User: The target is a Lar family restriction alleviation protein from Gammaproteobacteria, possibly just one domain of it, and the binder is a nanobody.

Target: MDMPSPCPNCGNIVEFHDMVNHPNEFRTLVCEECHDQIQEENNRGDMVDKFGNRITWKADPDDGLIESSVNSEEIATWCYEDEAEATFLSFMEIWNKAQERAQVAHESI

Starting nanobody: DVQLVESGGGVVQPGGSLRLSCVASGYVSDLDYVGWYRQAPGKEREKVAHIFRSGSINYADSAKGRFTISRDESKNTVYLQMNSLRPEDTAAYYCRAVRNSLRQSYWGQGTLVTVSS

Co-folded model of the target and the binder:
């Protein structure tokens, strides 16, 4: 190990020339393991909508697709070229509007 | 509302070439993505290449330099030109299309590629 350096994110000692850019923080270097973990966290999420449905999503940057599930059942697939989270948040806006319309129709019975 | 039909599979020797076709029919005017996938026996399905409506193209590492994805919009067809084929390329090949407006994907039925001597 020619130039041992602690990763500022996890503290593990790695070669400085093996460190890579932090996915979210400009001009910050981290080890490859932290880089990969942070990227994986950036490409997935889960939440509960206001009707109690659990919404999960996962993006695969190699595939260029986002897949989302409602209550563990896959319901949506779309493609993205830029940022997965921004694309997902646009989907959530549309999803919430569709759920509101469905809830209003049910209550009108 | 979109049907995808693959063709062009067959048996070839190592080093050979094949061109796969994926023909889309039905409501096809706003497909945002077409990708080629493959699944070898006992393995998980994996992406090989894809093309966005914008024309942007990506390849899996295993395909780079050997495979070329292209599109002919006048025929609603996406091709996968496979060169320098190897026995490990043996798989069922599927196309997948994605329509962002409906947030849906569609799969073809597949075409079999066998590379053996």
């Amino acid at each position: 190990m020619d130039m041992p350096s602690p990763c500022p994110n996890c503290g593990n000692i790695v070669e400085f020339h093996d460190m890579v850019n932090h996915p979210n923080e400009f001009r910050t270097l981290v080890c490859e393991e932290c880089h990969d973990q942070i990227q994986e966290e950036n490409n997935r999420g889960d939440m509960v909508d206001k009707f109690g449905n659990r919404i999960t999503w996962k993006a695969d940057p190699d595939d260029g697709l986002i897949e989302s599930s409602v209550n563990s059942e896959e319901i949506a697939t779309w493609c993205y070229e830029d940022e997965a989270e921004a694309t997902f948040l646009s989907f959530m806006e549309i999803w919430n509007k569709a759920q509101e319309r469905a809830q209003v129709a049910h209550e009108s019975i | 509302d979109v049907q995808l039909v693959e063709s062009g599979g067959g048996v070839v020797q190592p080093g050979g070439s094949l061109r796969l076709s994926c023909v889309a029919s039905g409501y096809v005017s706003d497909l945002d993505y077409v990708g080629w996938y493959r699944q070898a026996p006992g393995k998980e399905r994996e992406k090989v290449a894809h093309i966005f409506r914008s024309g942007s193209i990506n390849y899996a590492d295993s395909a780079k330099g050997r495979f070329t994805i292209s599109r002919d919009e006048s025929k609603n067809t996406v091709y996968l030109q496979m060169n320098s084929l190897r026995p490990e390329d043996t798989a069922a090949y599927y196309c997948r299309a994605v329509r962002n407006s409906l947030r849906q994907s569609y799969w073809g039925q597949g075409t079999l590629v066998t590379v053996s001597s």

How does the nanobody sit on the target?

Model: It lies against a stretch of strands and loops. Numbering runs sequentially along each chain, without an antibody scheme. The nanobody's CDR3 pairs backbone to backbone with the target's Thr77 and rests on its Trp78 and Phe91, while the nanobody's Arg96 forms a salt bridge with the target's Glu67. CDR1 covers the target's Leu65 and Cys79, CDR2 reaches its Asp63, Tyr80 and Glu81, and the framework meets its Asp62.

All structures and binding effects here are model predictions, not experimental findings.

User: Call the best design so far the baseline, with each mutant made from it. How is binding affected by Asp32→Tyr?

Model: Very negatively, by prediction. This CDR1 aspartate only grazes the target's Cys79, yet with tyrosine the model finds no convincing complex. So faint a contact doesn't explain the loss; the large ring may disturb the loop.

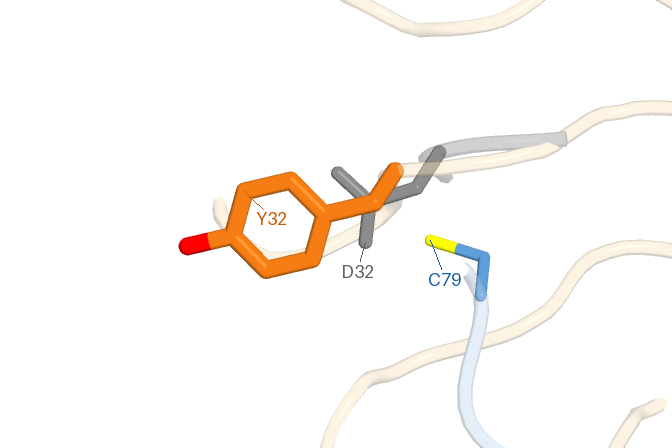
Asp32→Tyr beside the target's Cys79, with the old side chain gray, the new one orange and target residues blue. Each close-up shows one of several predicted models, with close polar atoms joined by dashes; the discussion ignores those that don't recur across predictions.

User: Would Tyr33→Trp/Phe52→Arg/Gln104→Arg bind better or worse than the baseline?

Model: Better, as modelled, so it becomes the baseline. In CDR1, Trp33 keeps tyrosine's hydrogen bond to the target's Asp63 backbone and its packing on Leu65 and Cys79. In CDR2, Arg52 trades phenylalanine's packing on the target's Cys79, Tyr80 and Glu81 for a hydrogen bond to the Tyr80 backbone. CDR3's Arg104 keeps the backbone pairing with Thr77.

The nanobody's His50, Ser54 and Ser56 lose hydrogen bonds. Added positive charge may suit this acidic target, but no single mutation can take the credit.

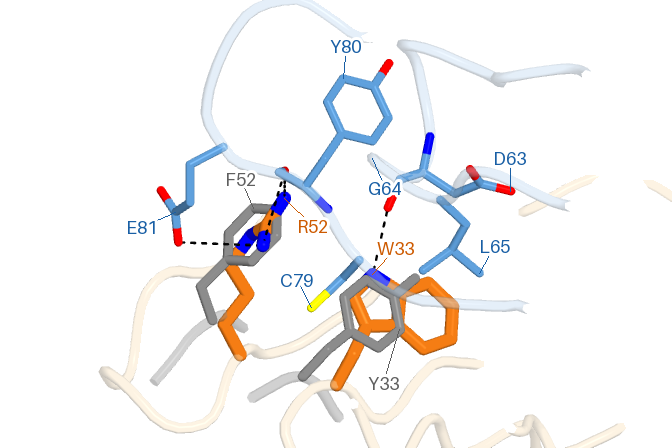
Phe52→Arg and Tyr33→Trp with the target's Asp63, Leu65, Cys79, Tyr80 and Glu81.

User: Would His50→Asn/Asn100→Trp help or hurt the interaction?

Model: It is predicted to hurt badly. In the baseline, CDR2's His50 leans on the target's Asp63, while CDR3's Asn100 lies against Trp78 and hydrogen-bonds to the Cys79 backbone. The mutant has no reliable placement. Tryptophan may be too large to replace that small polar residue, though either mutation could be responsible.

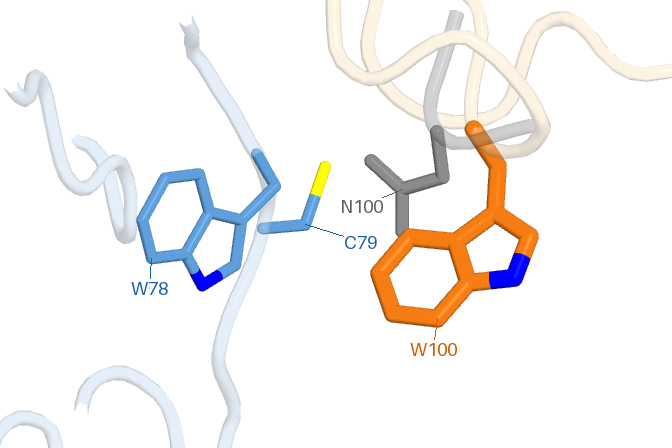
Asn100→Trp near the target's Trp78 and Cys79.

User: If the binder carried Asp30→Asn/Arg103→Phe, would binding get stronger?

Model: Yes, it is expected to, and both mutations carry forward. CDR3's Arg103 already rests on the target's Trp78 and Phe91. Phenylalanine keeps these contacts and the Thr77 backbone pairing, and also reaches Ala76 and Ile94. An aromatic ring plausibly suits this hydrophobic patch between strand and helix. CDR1's position 30 makes no lasting contact either way, although removing its negative charge could contribute.

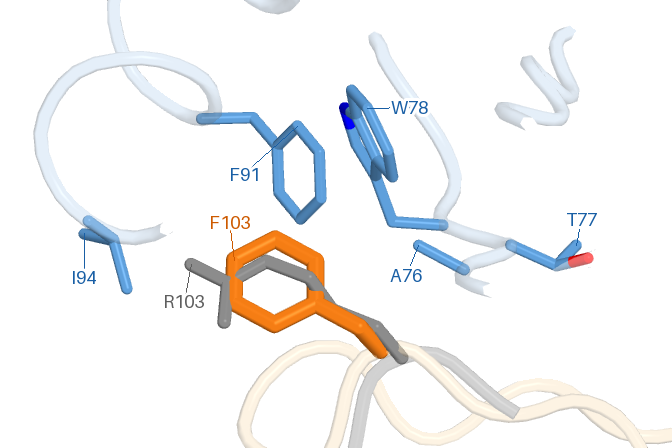
Arg103→Phe among the target's Ala76, Thr77, Trp78, Phe91 and Ile94.

User: Claim: Asn30→Ser/Trp33→Tyr/Phe103→Arg and the baseline bind about equally. True or false?

Model: False; the mutant is predicted to bind worse. Arg103 gives up the target's Ala76 and Ile94, Tyr33 loses Cys79 and the Asp63 backbone bond, and Ser30 stays out of contact. Elsewhere, the nanobody's Tyr37 and Arg52 lose hydrogen bonds, while its Ser105 gains one to the target's Glu74. Reduced packing at 33 and 103 is a likely cause.

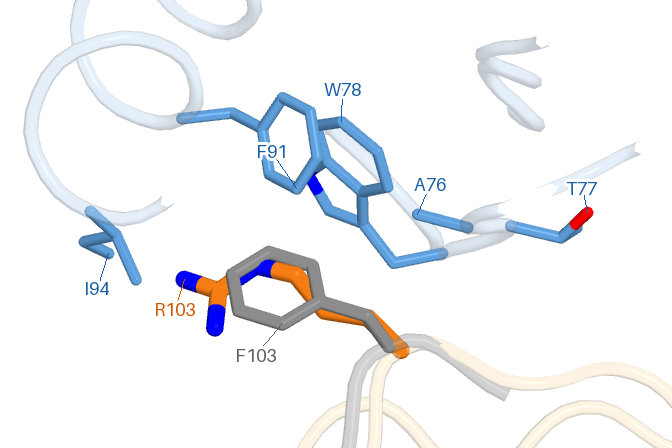
Phe103→Arg with the target's Ala76, Trp78, Phe91 and Ile94.

User: What does Arg52→Trp/Phe103→Leu do to binding?

Model: It lowers the computed affinity. In the current baseline, Arg52 both hydrogen-bonds to the target's Tyr80 backbone and forms a salt bridge with Glu81. Tryptophan replaces these with broad packing on Gly64, Cys79, Tyr80 and Glu81. Leu103 retains the target's Trp78 and Phe91 but misses Ala76 and Ile94. Hydrophobic side chains alone apparently don't make up for the lost polar bonds and reach.

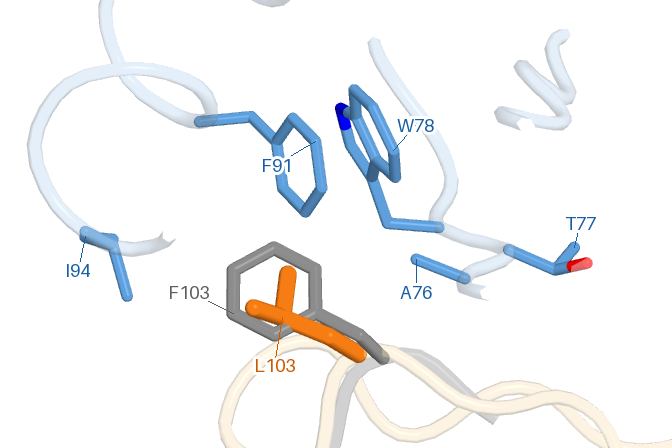
Phe103→Leu facing the target's Ala76, Trp78, Phe91 and Ile94.

User: Is Trp33→Val/His50→Val/Arg96→Ser a better or worse binder than the baseline?

Model: Far worse in the prediction, which yields no trustworthy complex. The baseline's Trp33 and His50 both rest on the target's Asp63, Trp33 also covers Leu65 and Cys79, and CDR3's Arg96 lies on Leu65 while pairing with Glu67. Shortening all three probably hollows out the interface, and serine cannot form the salt bridge.

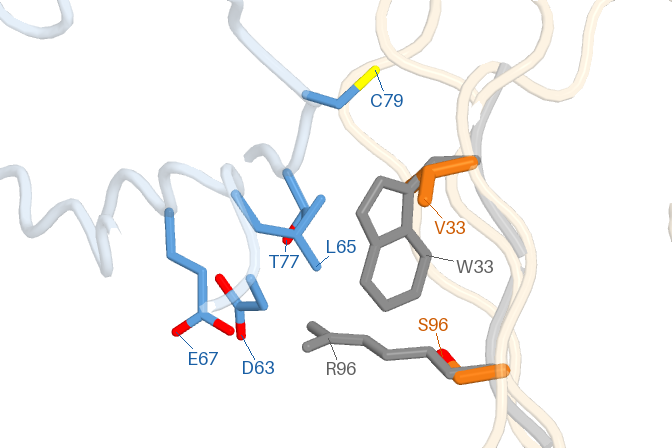
Trp33→Val and Arg96→Ser, overlaid on the baseline's pose, with the target's Asp63, Leu65, Glu67 and Cys79.

User: Does His50→Asn/Arg52→Ser help or hurt?

Model: It hurts, according to the model. Asn50 stays against the target's Asp63 and adds a hydrogen bond to its backbone. Ser52, however, only brushes Cys79 and Glu81, losing arginine's hydrogen bond and salt bridge, which makes it the likelier cause. Since the complex survives with Asn50, the earlier His50→Asn/Asn100→Trp result probably owes more to the tryptophan.

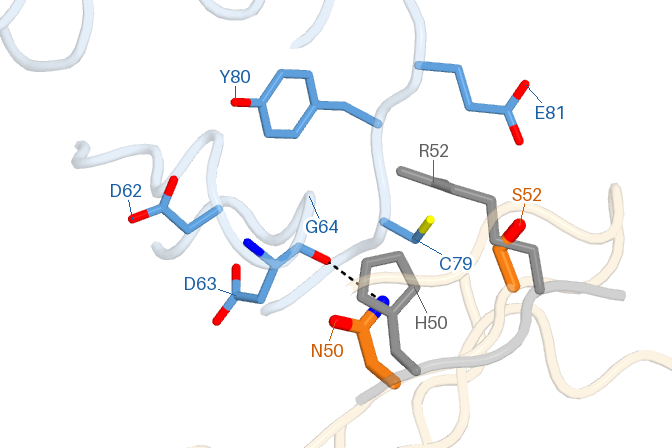
Arg52→Ser and His50→Asn near the target's Asp63, Cys79, Tyr80 and Glu81.

User: With His50→Lys, would binding strengthen?

Model: No, predicted binding stays about the same, so His50 remains. Lysine rests on the target's Asp63 as histidine does and adds a hydrogen bond to its backbone. No salt bridge appears despite the opposite charges, and the extra bond brings no clear gain.

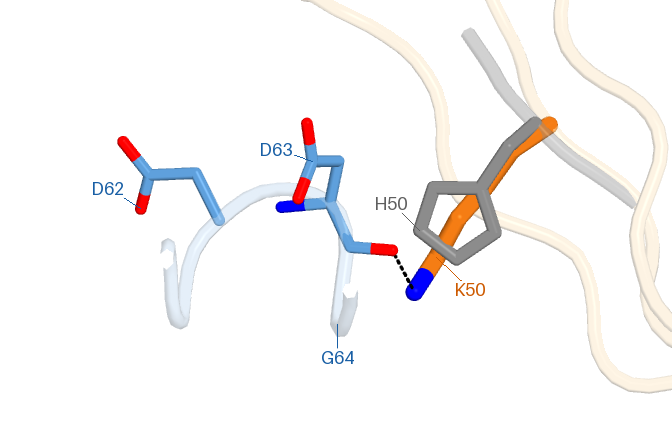
His50→Lys beside the target's Asp62, Asp63 and Gly64.

User: True or false: Arg96→Tyr/Val98→Ala/Phe103→Val binds about as well as the baseline?

Model: False; it is expected to bind much worse, with no dependable docking. All three positions lie in CDR3. Tyrosine removes the charge that pairs with the target's Glu67, alanine trims a side chain resting on Leu65, Thr77 and Trp78, and valine offers less to the patch around Phe91. Their separate effects can't be told apart.

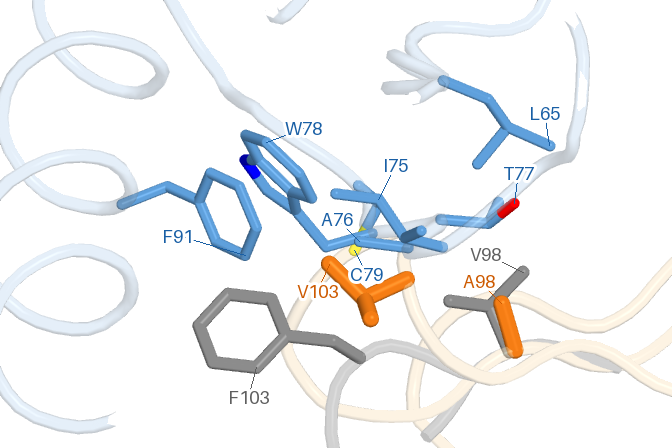
Phe103→Val and Val98→Ala, overlaid on the baseline's pose, with the target's Leu65, Thr77, Trp78 and Phe91.

User: How does binding respond to Trp33→Tyr/Arg52→Leu/Ser101→Ala?

Model: Negatively, as computed. Tyr33 still packs on the target's Asp63, Leu65 and Cys79 but loses the backbone hydrogen bond. Leu52 has no persistent contact, giving up arginine's links to Tyr80 and Glu81. CDR3's position 101 stays clear of the target either way, so the lost polar bonds are the natural explanation.

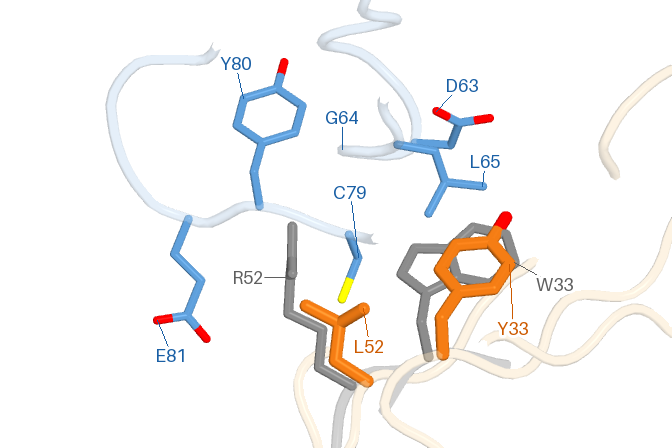
Trp33→Tyr and Arg52→Leu with the target's Asp63, Leu65, Cys79, Tyr80 and Glu81.

User: Would Trp33→Ile bind better or worse than the baseline?

Model: Much worse, the model predicts, and it cannot place the nanobody with confidence. Isoleucine is hydrophobic, but has neither a broad ring to span the target's Leu65 and Cys79 nor a side-chain donor for the Asp63 backbone. This lone mutation suggests the position needs a large aromatic residue, consistent with tyrosine preserving the complex and the valine mutant losing it.

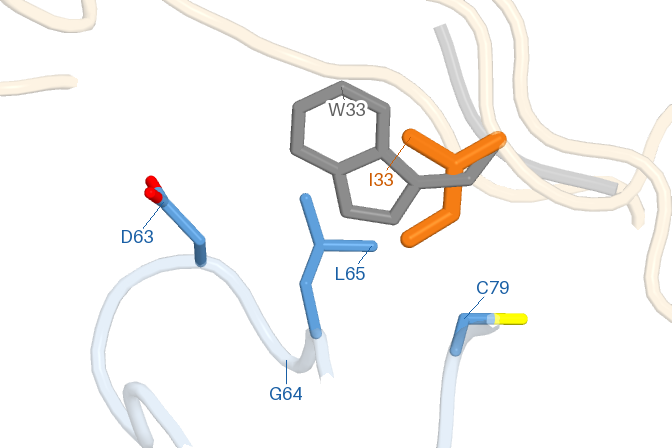
Trp33→Ile next to the target's Asp63, Gly64, Leu65 and Cys79.

User: Is Phe103→Ser/Ser105→Asn a help or a hindrance?

Model: A hindrance to predicted binding. Ser103 keeps the backbone pairing and touches the target's Ala76 and Trp78, but no longer reaches the helix residues Phe91 and Ile94. Asn105, in CDR3, rests on Thr77 as serine does. The nanobody's framework Lys47 swaps a backbone hydrogen bond for salt bridges with the target's Asp60 and Asp62, apparently too little to offset the lost packing.

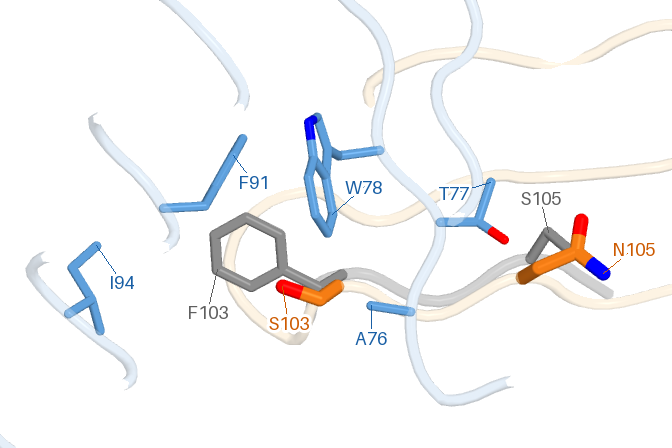
Phe103→Ser and Ser105→Asn with the target's Thr77, Trp78, Phe91 and Ile94.

User: If the binder carried Arg99→Asn, would it bind more strongly?

Model: Yes, predicted binding strengthens, and this becomes the baseline. CDR3's Arg99 has no stable contact, and asparagine only skims the target's Thr77, so contacts don't explain the gain. An effect on the loop's shape is possible. The mutation also removes a positive charge, so more charge isn't always favored against this acidic target.

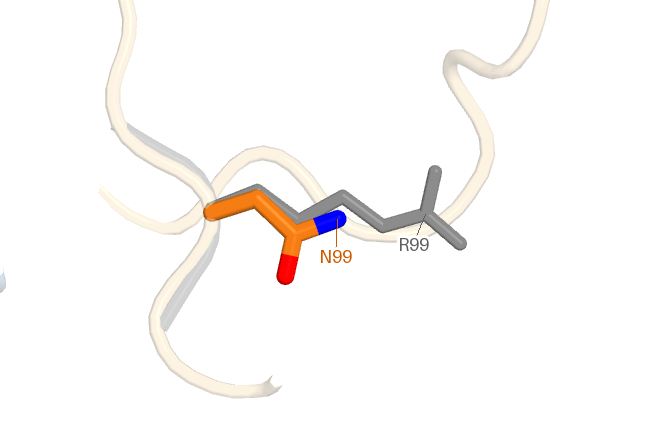
Arg99→Asn, with no target residue close enough to be drawn.

User: Claim: Val98→Met/Ser105→Leu leaves binding about equal to the baseline's. True or false?

Model: False; modelled binding is far weaker, and no credible complex emerges. Val98 rests on the target's Leu65 and Trp78, and Ser105 on Thr77. Both replacements are larger and might crowd CDR3 where it pairs with the target's strand, though either alone could be the cause.

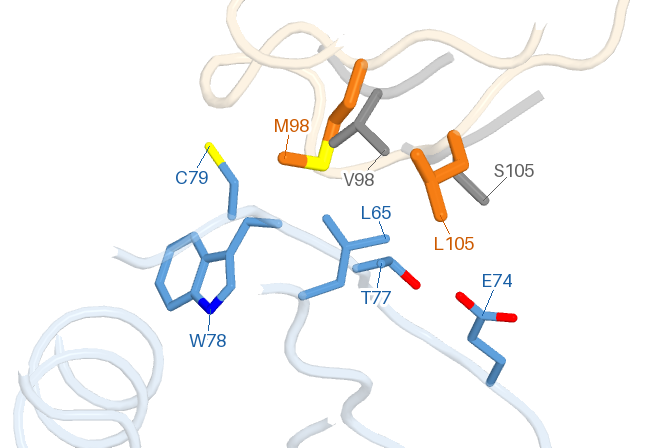
Val98→Met and Ser105→Leu near the target's Leu65, Glu74, Thr77 and Trp78.

User: How is binding affected by His50→Tyr/Asn100→Leu?

Model: The predicted effect is strongly negative. Tyr50 still rests on the target's Asp63. Leu100 touches Cys79 but loses the hydrogen bond to its backbone and the packing on Trp78. The nanobody's Val98 also leaves Trp78, and its Arg104 loses the Thr77 pairing. Its Arg52 exchanges the Tyr80 bond for a Glu81 salt bridge, absent in this baseline. Asn100 may help hold CDR3 in place, although Tyr50 could share the blame.

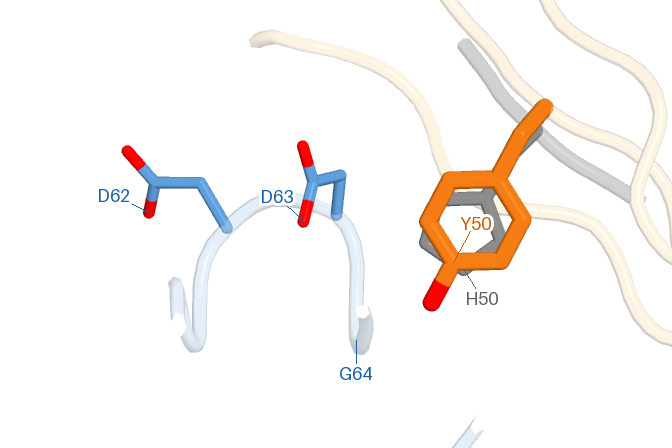
His50→Tyr beside the target's Asp62, Asp63 and Gly64.

User: Would Arg104→His be better or worse than the baseline?

Model: Neither; computed binding is about the same, and Arg104 stays. Both residues hydrogen-bond to the target's Thr77 through the backbone, as the original glutamine does. That probably explains why the side chain matters little here.

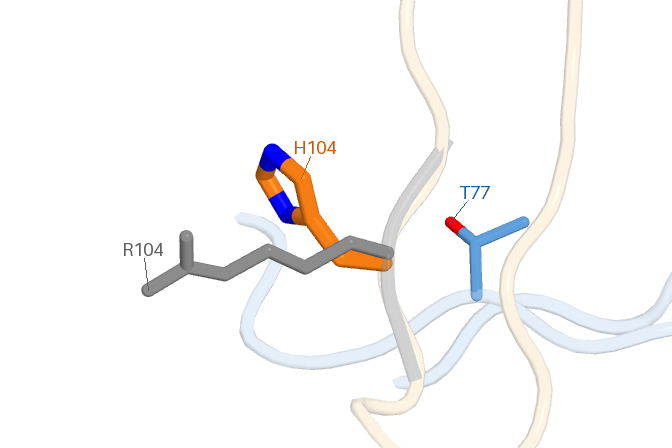
Arg104→His alongside the target's Thr77.

User: Would Asn58→Tyr help or hurt?

Model: Neither, really, by prediction, so it isn't kept. This CDR2 asparagine hardly meets the target's Asp62, whereas tyrosine packs against it. The nanobody's Lys47 loses its hydrogen bond to the Asp62 backbone but gains packing there and a salt bridge with Asp60. The changes may simply cancel.

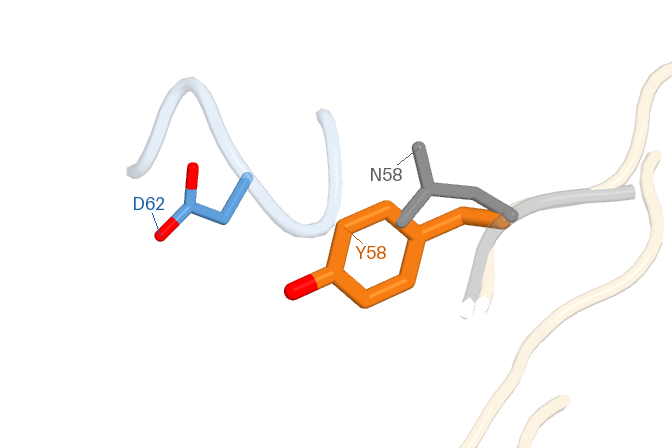
Asn58→Tyr beside the target's Asp62.

User: Would carrying Arg52→Asp/Asn100→Tyr/Ser105→Asn strengthen binding?

Model: No, it is expected to weaken sharply, with no well-defined complex. Aspartate cannot donate arginine's hydrogen bond to the target's Tyr80 backbone and puts a negative charge near Glu81. Tyrosine brings bulk where Asn100 meets Trp78 and the Cys79 backbone. Asn105 kept its Thr77 contact in an earlier mutant, so the other two are the stronger suspects.

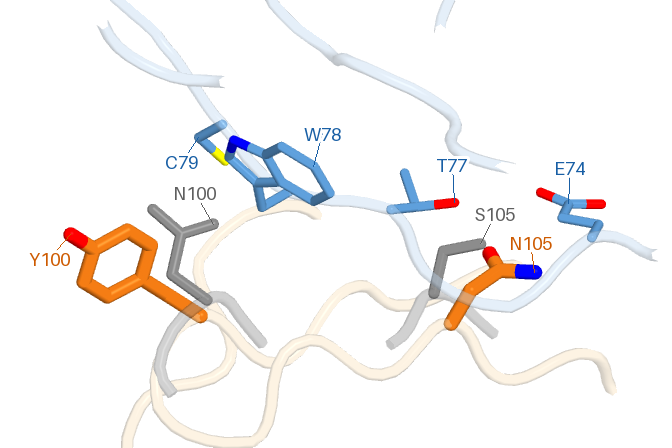
Asn100→Tyr and Ser105→Asn, overlaid on the baseline's pose, with the target's Glu74, Thr77, Trp78 and Cys79.

User: Which design comes out best overall?

Model: The one carrying Asp30→Asn/Tyr33→Trp/Phe52→Arg/Arg99→Asn/Arg103→Phe/Gln104→Arg. It is predicted to bind far better than the start, with moderate confidence in the modelled interface.

Final nanobody: DVQLVESGGGVVQPGGSLRLSCVASGYVSNLDWVGWYRQAPGKEREKVAHIRRSGSINYADSAKGRFTISRDESKNTVYLQMNSLRPEDTAAYYCRAVNNSLFRSYWGQGTLVTVSS

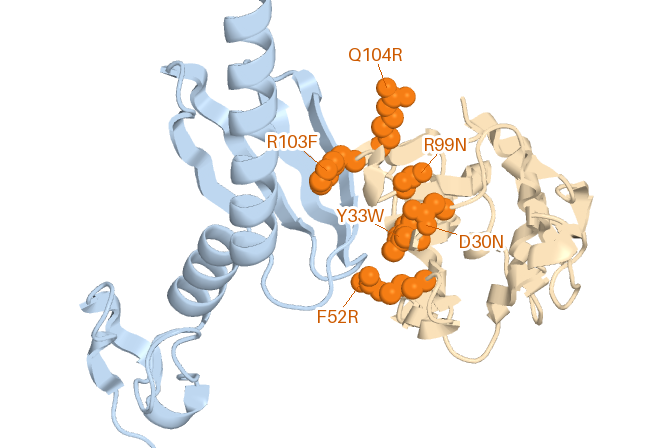
The whole final complex, with the target pale blue, the binder pale orange and side chains that differ from the start as orange spheres.

User: What does this target want from a binder?

Model: The predictions favor a CDR3 paired with the backbone of the target's Thr77, with aromatic packing nearby. The nanobody's Phe103 covers the target's Ala76, Trp78, Phe91 and Ile94, while its Trp33 spans Leu65 and Cys79 and bonds to the Asp63 backbone.

Around these, they favor particular polar residues on the nanobody: Arg52 for the target's Tyr80 backbone, Arg96 for Glu67, and Asn100 for the Cys79 backbone. Compact Val98 and Ser105 seem to fit beside the strand. These preferences, like that for Phe103, come from combined mutations and are inferences. Asn99 is favored over arginine for unclear reasons, and positions 50, 58 and 104 tolerate some substitution without gain.

The predictions argue against tyrosine at 32, branched aliphatic residues at 33, replacing Arg52 with a neutral or acidic residue, larger hydrophobic residues at 100, and smaller side chains at 103.